Researcher: How does an antibody grip a surface where exposed aromatic rings and valines lie beside aspartates and glutamines? It has to cover the greasy parts while giving the polar groups partners in exchange for their water. The target is a bacterial NlpC/P60 family protein.

Target sequence: MTAARSGVGGEYKWGSAEFKSWDASGLVAWVYQDQGVQVPRTAPWTVGTRTESPQPGDLVAQDWNPDRNRWEHVGVYVGQGRMVSAVNESTGTREHPVTQTGSDPVYFDILGGQ

Starting antibody variable domains: VH: EVQLQQSGPVLVKPGASVKISCKASGYSFFLAAMHWVRQSNGKSLEWIGRILTSRGTASYKHNFKDKASLTVDKSSSTAYMELHSLTSEDSAVYYCARLFFAYWGQGTTLTVSS VL: QAVVTQESALTTSPGETVTLTCRSSTGASITGNFFNWVQEKPDHLFTGLIAGTTNRAPGVPARFSGSLIGDKAALTITGAQTEDEAIYFCALRYGVLAVFGGGTKLTVL

This is the structural model for those sequences.
């Protein structure tokens, strides 16, 4: 297994109840907690407002699963079509194009009331 | 590696204003707030305030609201603290910090002397 | 406004377990309150140890752990080493604000 990357939120071992979406949501929870906002681990988007005009710092939700009524991947938008997310257990946390981890992204403004 | 590089030491006279810089690298600028802290002659640390790097929104400890002004330049990943109406009691080492105070700049020594 | 209180000094020996405490006037277990621990070594070298009350920062040795014990936040060093001699600050985070304690000087003899 790839060695854990440095940096806050690059380590997903303590968020892994063997479900990858919890690793991704753990990163998101960590990032927003740093900035003064508590988000639910299983549905972090619920405290945000959907936006069609994403800004850096907005939550990105991808891979809608209608059987589970949830998005299966989440991350944080950093502008210019790029996000930071926990990609998978072997890759870890990366800044990458939004299109790399899914299609039809939905964006939520989490920090707007700060 | 996450790094915070601050501007060099400053010697000024009472009544002056100064602007201290903190350049961030090794982690997405937008994923963490930037905090500012000072340490005067003595052991205690004083939290001055923090700025959300993605929004430019600053919050201050009450006694620093008229002393400090926090800004960011998103294009250079640099945070700034301007200190106003300096007196000898503002002489201290000033630090930027981020990611739950995990990472600190090297400090900027400010000396206010007649 | 919250006040954060720490022991002024503690002494331990290499190999022993020592616990530093941090008490907030608003209580350690209040929802939305988080405690961070920061180490200051000589020449103003600051390093974060614990974030969010329990989470070890990257690169911090496993002997450092953060917890809540009763109404206090705690930093435990399991098997203290001579290089752990330092000043340890506790910082309370609540909402967007933070307050530092006065720091605990740890001596390792």
């Amino acid at each position: 297994m790839t060695a854990a990357r440095s940096g806050v939120g690059g380590e997903y071992k303590w968020g892994s109840a063997e479900f990858k979406s919890w690793d991704a949501s753990g990163l998101v929870a960590w990032v927003y907690q740093d900035q003064g906002v508590q988000v639910p681990r299983t549905a972090p988007w619920t405290v945000g407002t959907r936006t069609e005009s994403p800004q850096p710092g907005d939550l990105v939700a991808q891979d809608w699963n209608p059987d589970r009524n949830r998005w299966e991947h989440v991350g944080v938008y950093v502008g210019q079509g790029r996000m930071v997310s926990a990609v998978n257990e072997s890759t870890g946390t990366r800044e990458h194009p939004v299109t790399q981890t899914g299609s039809d992204p939905v964006y939520f403004d989490i920090l707007g009331g700060q | 590696e996450v790094q915070l590089q601050q501007s060099g030491p400053v010697l000024v006279k009472p009544g002056a204003s100064v602007k201290i810089s903190c350049k961030a690298s090794g982690y997405s600028f937008f994923l963490a707030a930037m905090h500012w802290v000072r340490q005067s002659n003595g052991k205690s640390l004083e939290w001055i305030g923090r700025i959300l790097t993605s929004r430019g929104t600053a919050s201050y400890k009450h006694n620093f609201k008229d002393k400090a002004s926090l800004t960011v330049d998103k294009s250079s990943s640099t945070a700034y603290m301007e200190l106003h109406s300096l007196t000898s009691e503002d002489s201290a080492v000033y630090y930027c910090a981020r990611l739950f105070f995990a990472y600190w700049g090297q400090g900027t020594t400010l000396t206010v002397s007649s | 406004q919250a006040v954060v209180t720490q022991e002024s000094a503690l002494t331990t020996s290499p190999g022993e377990t020592v616990t530093l405490t941090c008490r907030s006037s608003t209580g350690a277990s209040i929802t939305g309150n988080f405690f961070n621990w920061v180490q200051e070594k000589p020449d103003h070298l600051f390093t974060g140890l614990i974030a969010g009350t329990t989470n070890r920062a990257p690169g911090v040795p496993a002997r450092f752990s953060g917890s809540l014990i009763g109404d206090k936040a705690a930093l435990t060093i399991t098997g203290a080493q001579t290089e752990d001699e330092a000043i340890y600050f506790c910082a309370l985070r609540y909402g967007v604000l933070a307050v530092f304690g006065g720091g605990t000087k740890l001596t390792v003899l």

Modeller: I mark heavy-chain residues H: and light-chain residues L:, numbered sequentially along each chain, and leave target residues unprefixed. Every structure and binding effect here comes from computation, with no measurement behind it. Each mutant is compared with the template, the best design so far.

Researcher: Take A to R at position H:32 with F to Q at position L:34.

Modeller: Predicted binding is greatly reduced, and no reliable pose emerges. In the template, H:A32 in CDR-H1 grazes D34 and Q35 on a target helix, while L:F34 in CDR-L1 rests against Q33 and Q38. Arginine may be too bulky despite the nearby acid, or the lost ring may matter.

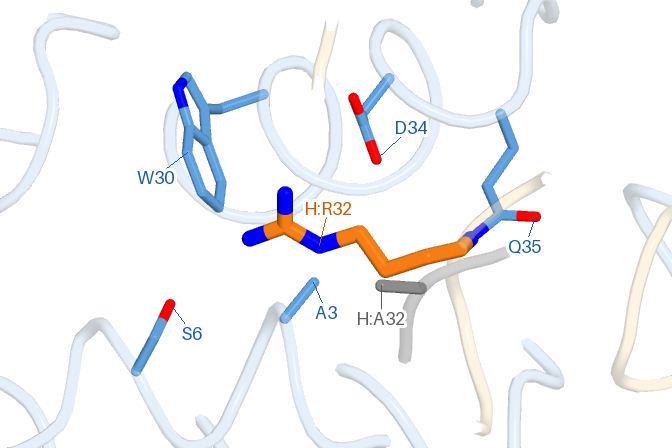
A to R at position H:32 near W30, D34 and Q35, with the old side chain gray, the new one orange and target residues blue. Each close-up shows one of several predicted models, with close polar atoms joined by dashes; only those that persist from model to model count as bonds in the text.

Researcher: What about S to L at position H:28 and A to Y at position L:51?

Modeller: The calculation strongly disfavors them and cannot place the antibody with confidence. H:S28 only brushes the strand residues V78 and V84, and the framework residue L:A51 brushes W30. Both side chains grow, so crowding is plausible, though either could be responsible.

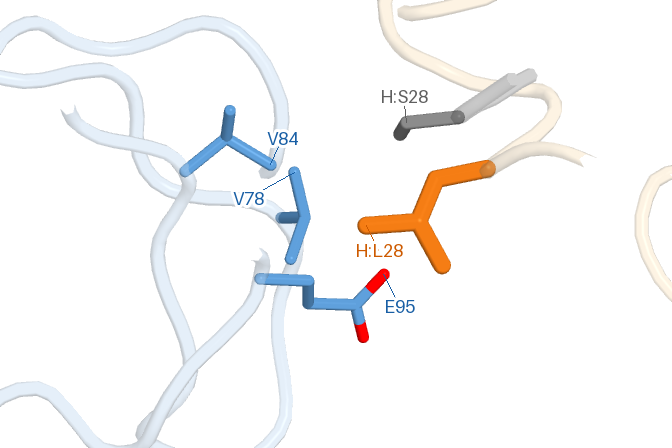
S to L at position H:28, with V78, V84 and E95.

Researcher: And R to L at position H:55 with G to Y at position L:95?

Modeller: This mutant is predicted to bind far worse, with no dependable pose. H:R55 in CDR-H2 forms salt bridges with D58 and D109 and a hydrogen bond to the P56 backbone, which a leucine side chain cannot do. Tyrosine also adds bulk in CDR-L3, where glycine just meets G36.

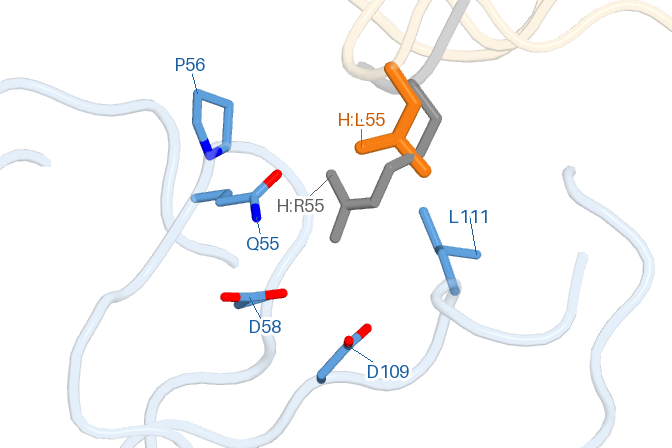
R to L at position H:55, with P56, D58 and D109.

Researcher: How do L to P at position H:52 and L to E at position H:99 fare?

Modeller: The modelled interaction gets much weaker, and its geometry is uncertain. H:L52 lies against Q35 and Q114, and proline could distort its loop. H:L99 in CDR-H3 lightly touches D34, so glutamate might bring like charges together.

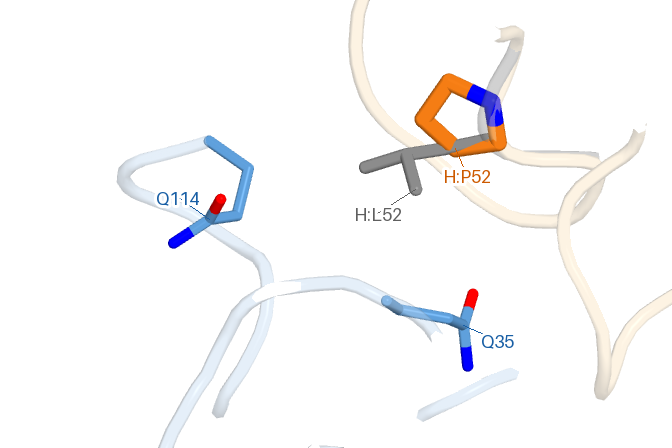
L to P at position H:52, with Q35 and Q114.

Researcher: Consider L to G at position H:31 and F to L at position L:34.

Modeller: Predicted binding falls sharply, leaving no trustworthy pose. H:L31 covers a hydrophobic patch of V31, V76, V78 and V84, which glycine would leave bare. The ring against Q33 and Q38 goes too, so the cost cannot be assigned to one replacement.

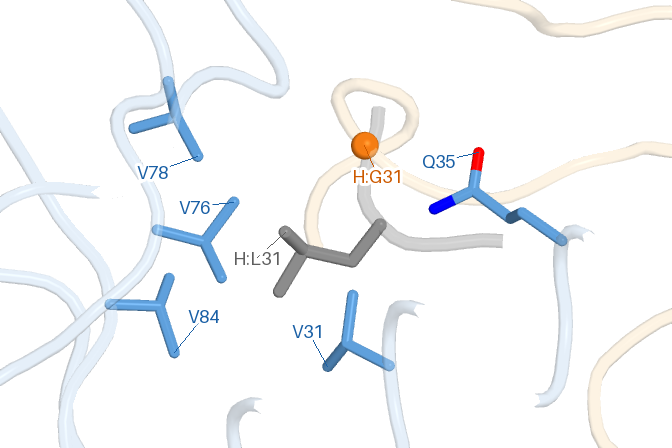
L to G at position H:31, with V31, V76, V78 and V84.

Researcher: What happens with L to I at position H:52 and N to Y at position L:55?

Modeller: Predicted binding is improved, and both enter the template. L:Y55 in CDR-L2 lies against W30 as asparagine did, but its ring probably covers the indole better. H:I52 keeps the Q114 contact and gives up Q35. The pose shifts and H:L31 loses a backbone hydrogen bond to Q35, so the source of the gain is uncertain.

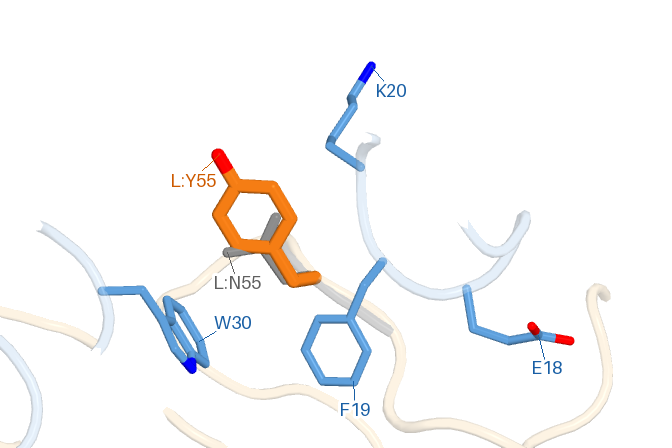
N to Y at position L:55, with F19 and W30.

Researcher: And F to Y at position H:100 with L to R at position L:97?

Modeller: The modelled interaction gets stronger, so both are carried forward. H:Y100 in CDR-H3 retains phenylalanine's packing against W30, Q33 and D34, and its backbone hydrogen bond to D34. It adds hydrogen bonds to Q33 and to the backbone of W30 and D34. Position L:97 has no lasting target contact before or after, making the new hydroxyl the likelier cause.

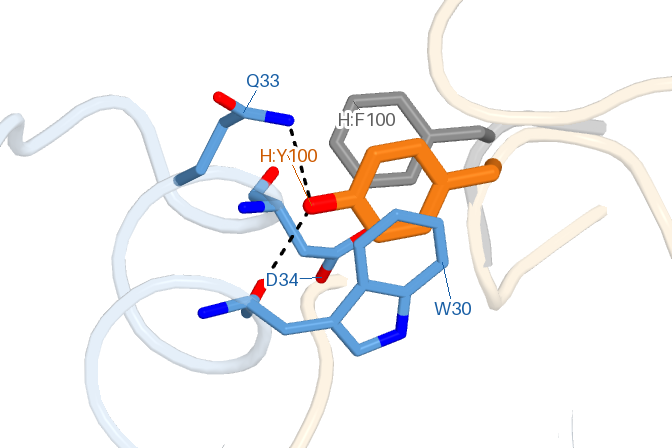
F to Y at position H:100, with W30, Q33 and D34.

Researcher: What of F to V at position L:34 with Y to N at position L:55?

Modeller: That mutant is predicted to bind worse. Valine hardly reaches Q33, where phenylalanine packs, while asparagine still meets W30 but offers less surface. A new contact between H:S28 and Y12 evidently does not make up for losing two rings.

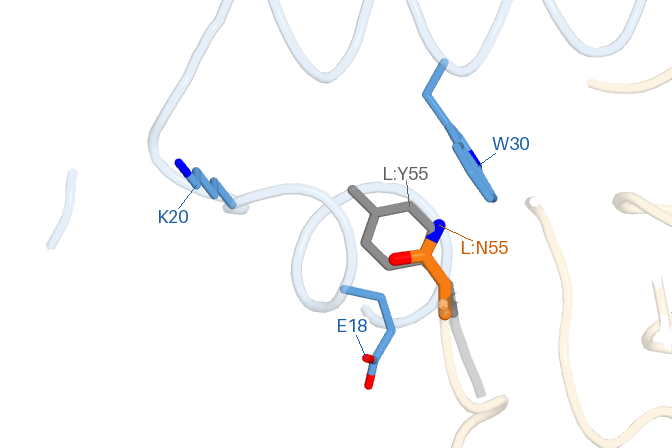
Y to N at position L:55, with E18, K20 and W30.

Researcher: Take L to S at position H:31 and G to M at position L:32.

Modeller: These are heavily disfavored by the calculation, and no convincing pose is found. Small, polar serine is a poor substitute for leucine against V76, V78 and V84. Methionine may also crowd CDR-L1, where glycine skims Q38.

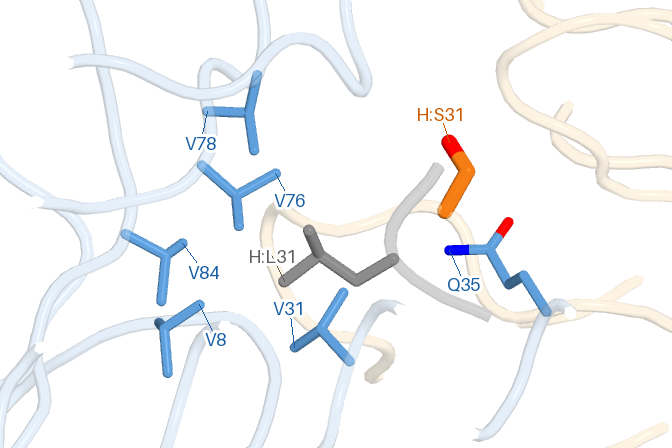
L to S at position H:31, with V76, V78 and V84.

Researcher: How about S to G at position H:54 and Y to K at position H:100?

Modeller: Predicted binding is greatly reduced. Lysine keeps the W30 contact and the hydrogen bond to Q33, but loses tyrosine's other hydrogen bonds and its packing on Q33 and D34. Glycine only grazes P56, where serine packs. The pose moves, breaking the H:R55 bond to the P56 backbone and the L:A51 contact with W30. A positive charge seems no substitute for the ring, even near D34.

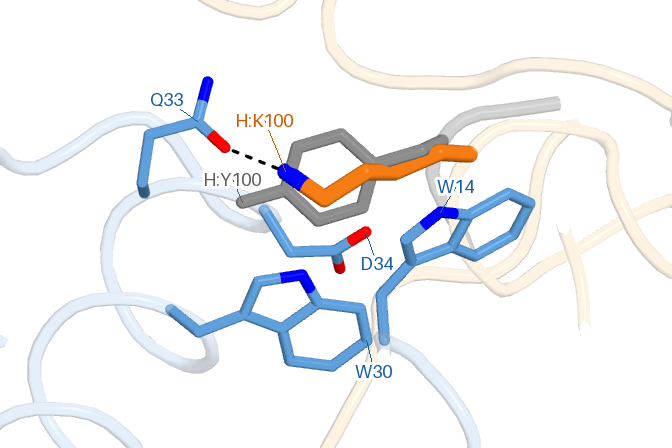
Y to K at position H:100, with W30, Q33 and D34.

Researcher: And G to D at position H:26 with V to S at position L:96?

Modeller: The modelled interaction gets weaker. Both are peripheral: H:26 trades a faint touch on G9 for one on A4, and L:96 loses a faint touch on Q114. The effect may be indirect, since the pose shifts, separating H:Y27 from Y12 and L:A51 from W30, although H:I52 gains Q35.

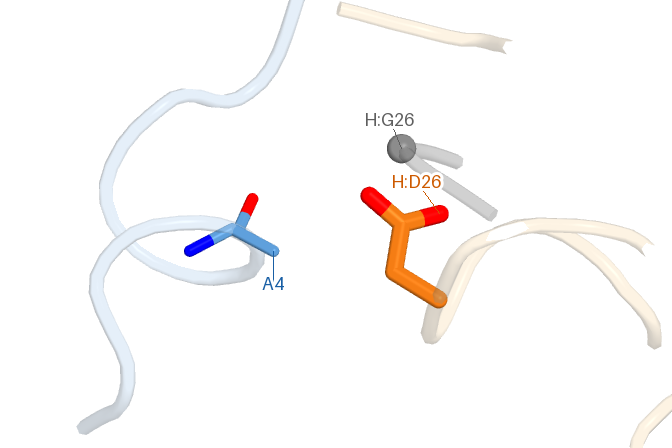
G to D at position H:26, with A4.

Researcher: What do A to N at position H:32 and Y to W at position L:55 do?

Modeller: Predicted binding is reduced. Asparagine turns alanine's light touch into packing on D34 and Q35 and a hydrogen bond to D34, while tryptophan stays against W30. In the shifted pose, H:T57 also bonds to the Q114 backbone. However, H:Y100 loses its hold on Q33 and the hydrogen bond from its own backbone to D34. The new contacts apparently cost more valuable ones.

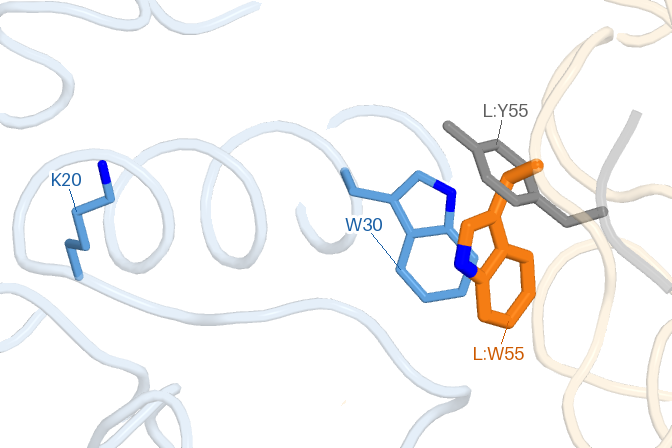
Y to W at position L:55, with K20 and W30.

Researcher: Consider I to L at position H:52 with Y to F at position H:100.

Modeller: The mutant is predicted to bind far worse, without a reliable pose. Phenylalanine lacks the hydroxyl for bonding to the helix, and leucine changes the shape presented to Q114. Yet the starting design holds a pose with both residues, so the contacts do not fully explain so large a drop.

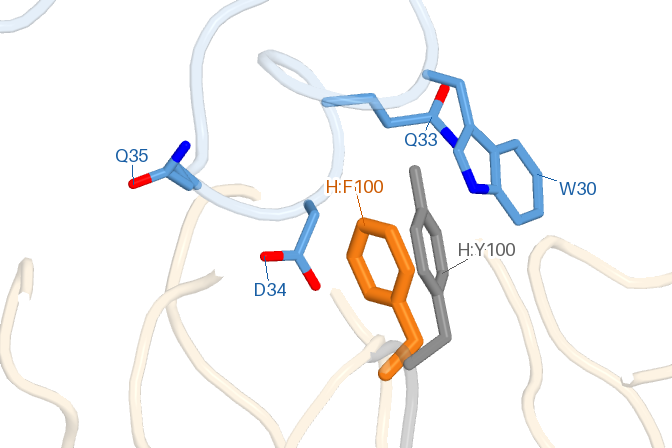
Y to F at position H:100, with W30, Q33 and D34.

Researcher: What about L to F at position H:99 and R to Q at position L:93?

Modeller: The calculation favors this pair, and both join the template. In CDR-L3, arginine's hydrogen bond to the D34 backbone gives way to one from glutamine to the D34 side chain. H:F99 touches W14 less than leucine does, so direct packing there is an unlikely explanation. H:I52 gains Q35 and H:T57 bonds to the Q114 backbone, suggesting a better overall fit.

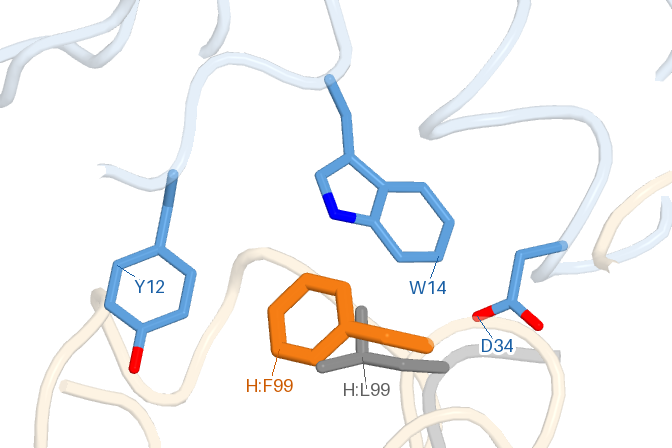
L to F at position H:99, with Y12, W14 and D34.

Researcher: And S to L at position H:28 with R to M at position H:55?

Modeller: Predicted binding is reduced. Methionine keeps arginine's L111 contact and adds G112, but forfeits both salt bridges and the bond to P56. H:28 moves from V78 to W14 as the pose shifts. H:Y27 gains V84 and L:Q93 bonds to the D34 backbone, but the binder's contacts from H:L31 to V31, H:I52 to Q35 and H:T57 to Q114 are lost. The missing charge is a likely contributor.

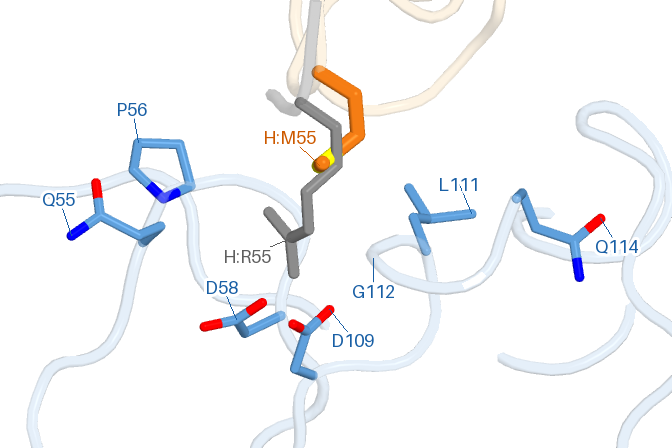
R to M at position H:55, with P56, D58, D109 and L111.

Researcher: How do R to K at position H:55 and R to S at position L:56 compare?

Modeller: Predicted binding is essentially unchanged, so the template stays. Lysine keeps the D109 salt bridge and L111 packing, while losing D58 and P56. L:S56 brushes F19, where arginine has no lasting contact. Set beside leucine and methionine, this suggests that positive charge at H:55 matters more than arginine's full network.

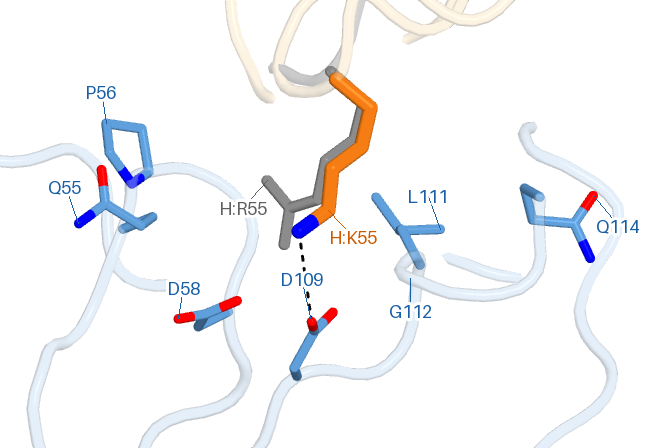
R to K at position H:55, with D58, D109 and L111.

Researcher: What about Y to W at position H:27 and Y to D at position H:100?

Modeller: The modelled interaction gets much weaker, with no credible pose. Aspartate removes the ring against W30 and could repel D34. Tryptophan may also fit poorly where H:Y27 rests against Y12.

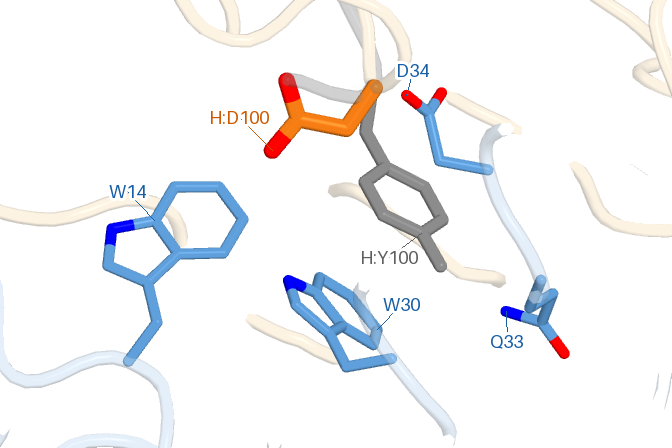
Y to D at position H:100, with W30, Q33 and D34.

Researcher: Which design comes out best overall?

Modeller: The template carrying H:I52, H:F99, H:Y100, L:Y55, L:Q93 and L:R97. It is predicted to bind far better than the start, with a confidently modelled interface.

Final sequences: VH: EVQLQQSGPVLVKPGASVKISCKASGYSFFLAAMHWVRQSNGKSLEWIGRIITSRGTASYKHNFKDKASLTVDKSSSTAYMELHSLTSEDSAVYYCARFYFAYWGQGTTLTVSS VL: QAVVTQESALTTSPGETVTLTCRSSTGASITGNFFNWVQEKPDHLFTGLIAGTTYRAPGVPARFSGSLIGDKAALTITGAQTEDEAIYFCALQYGVRAVFGGGTKLTVL

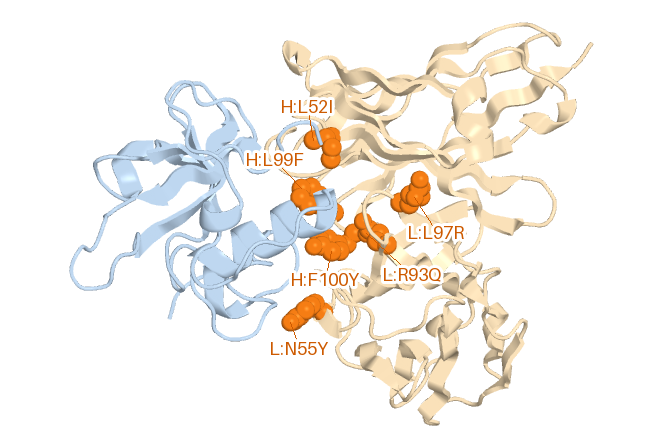
The whole final complex, with the target pale blue, the binder pale orange and side chains that differ from the start as orange spheres.

Researcher: So what does this target want from a binder?

Modeller: The replacements come in pairs, so single-position preferences are inferences. The predictions favor surrounding the helix from W30 to Q35: tyrosine at H:100 for both packing and hydrogen bonds, tyrosine at L:55 against W30 and F19, and phenylalanine at L:34 against Q33. D34 takes hydrogen bonds from L:Q93 and the H:A33 backbone. Alongside, they favor leucine at H:31 on the valine patch, isoleucine at H:52 against Q35, and arginine or lysine at H:55 facing D109.

They disfavor shrinking H:31 or L:34, neutralizing H:55, putting a charge at H:100, and enlarging small residues such as H:S28 and H:A32. Above all, they favor new contacts that leave the existing hold on the helix intact.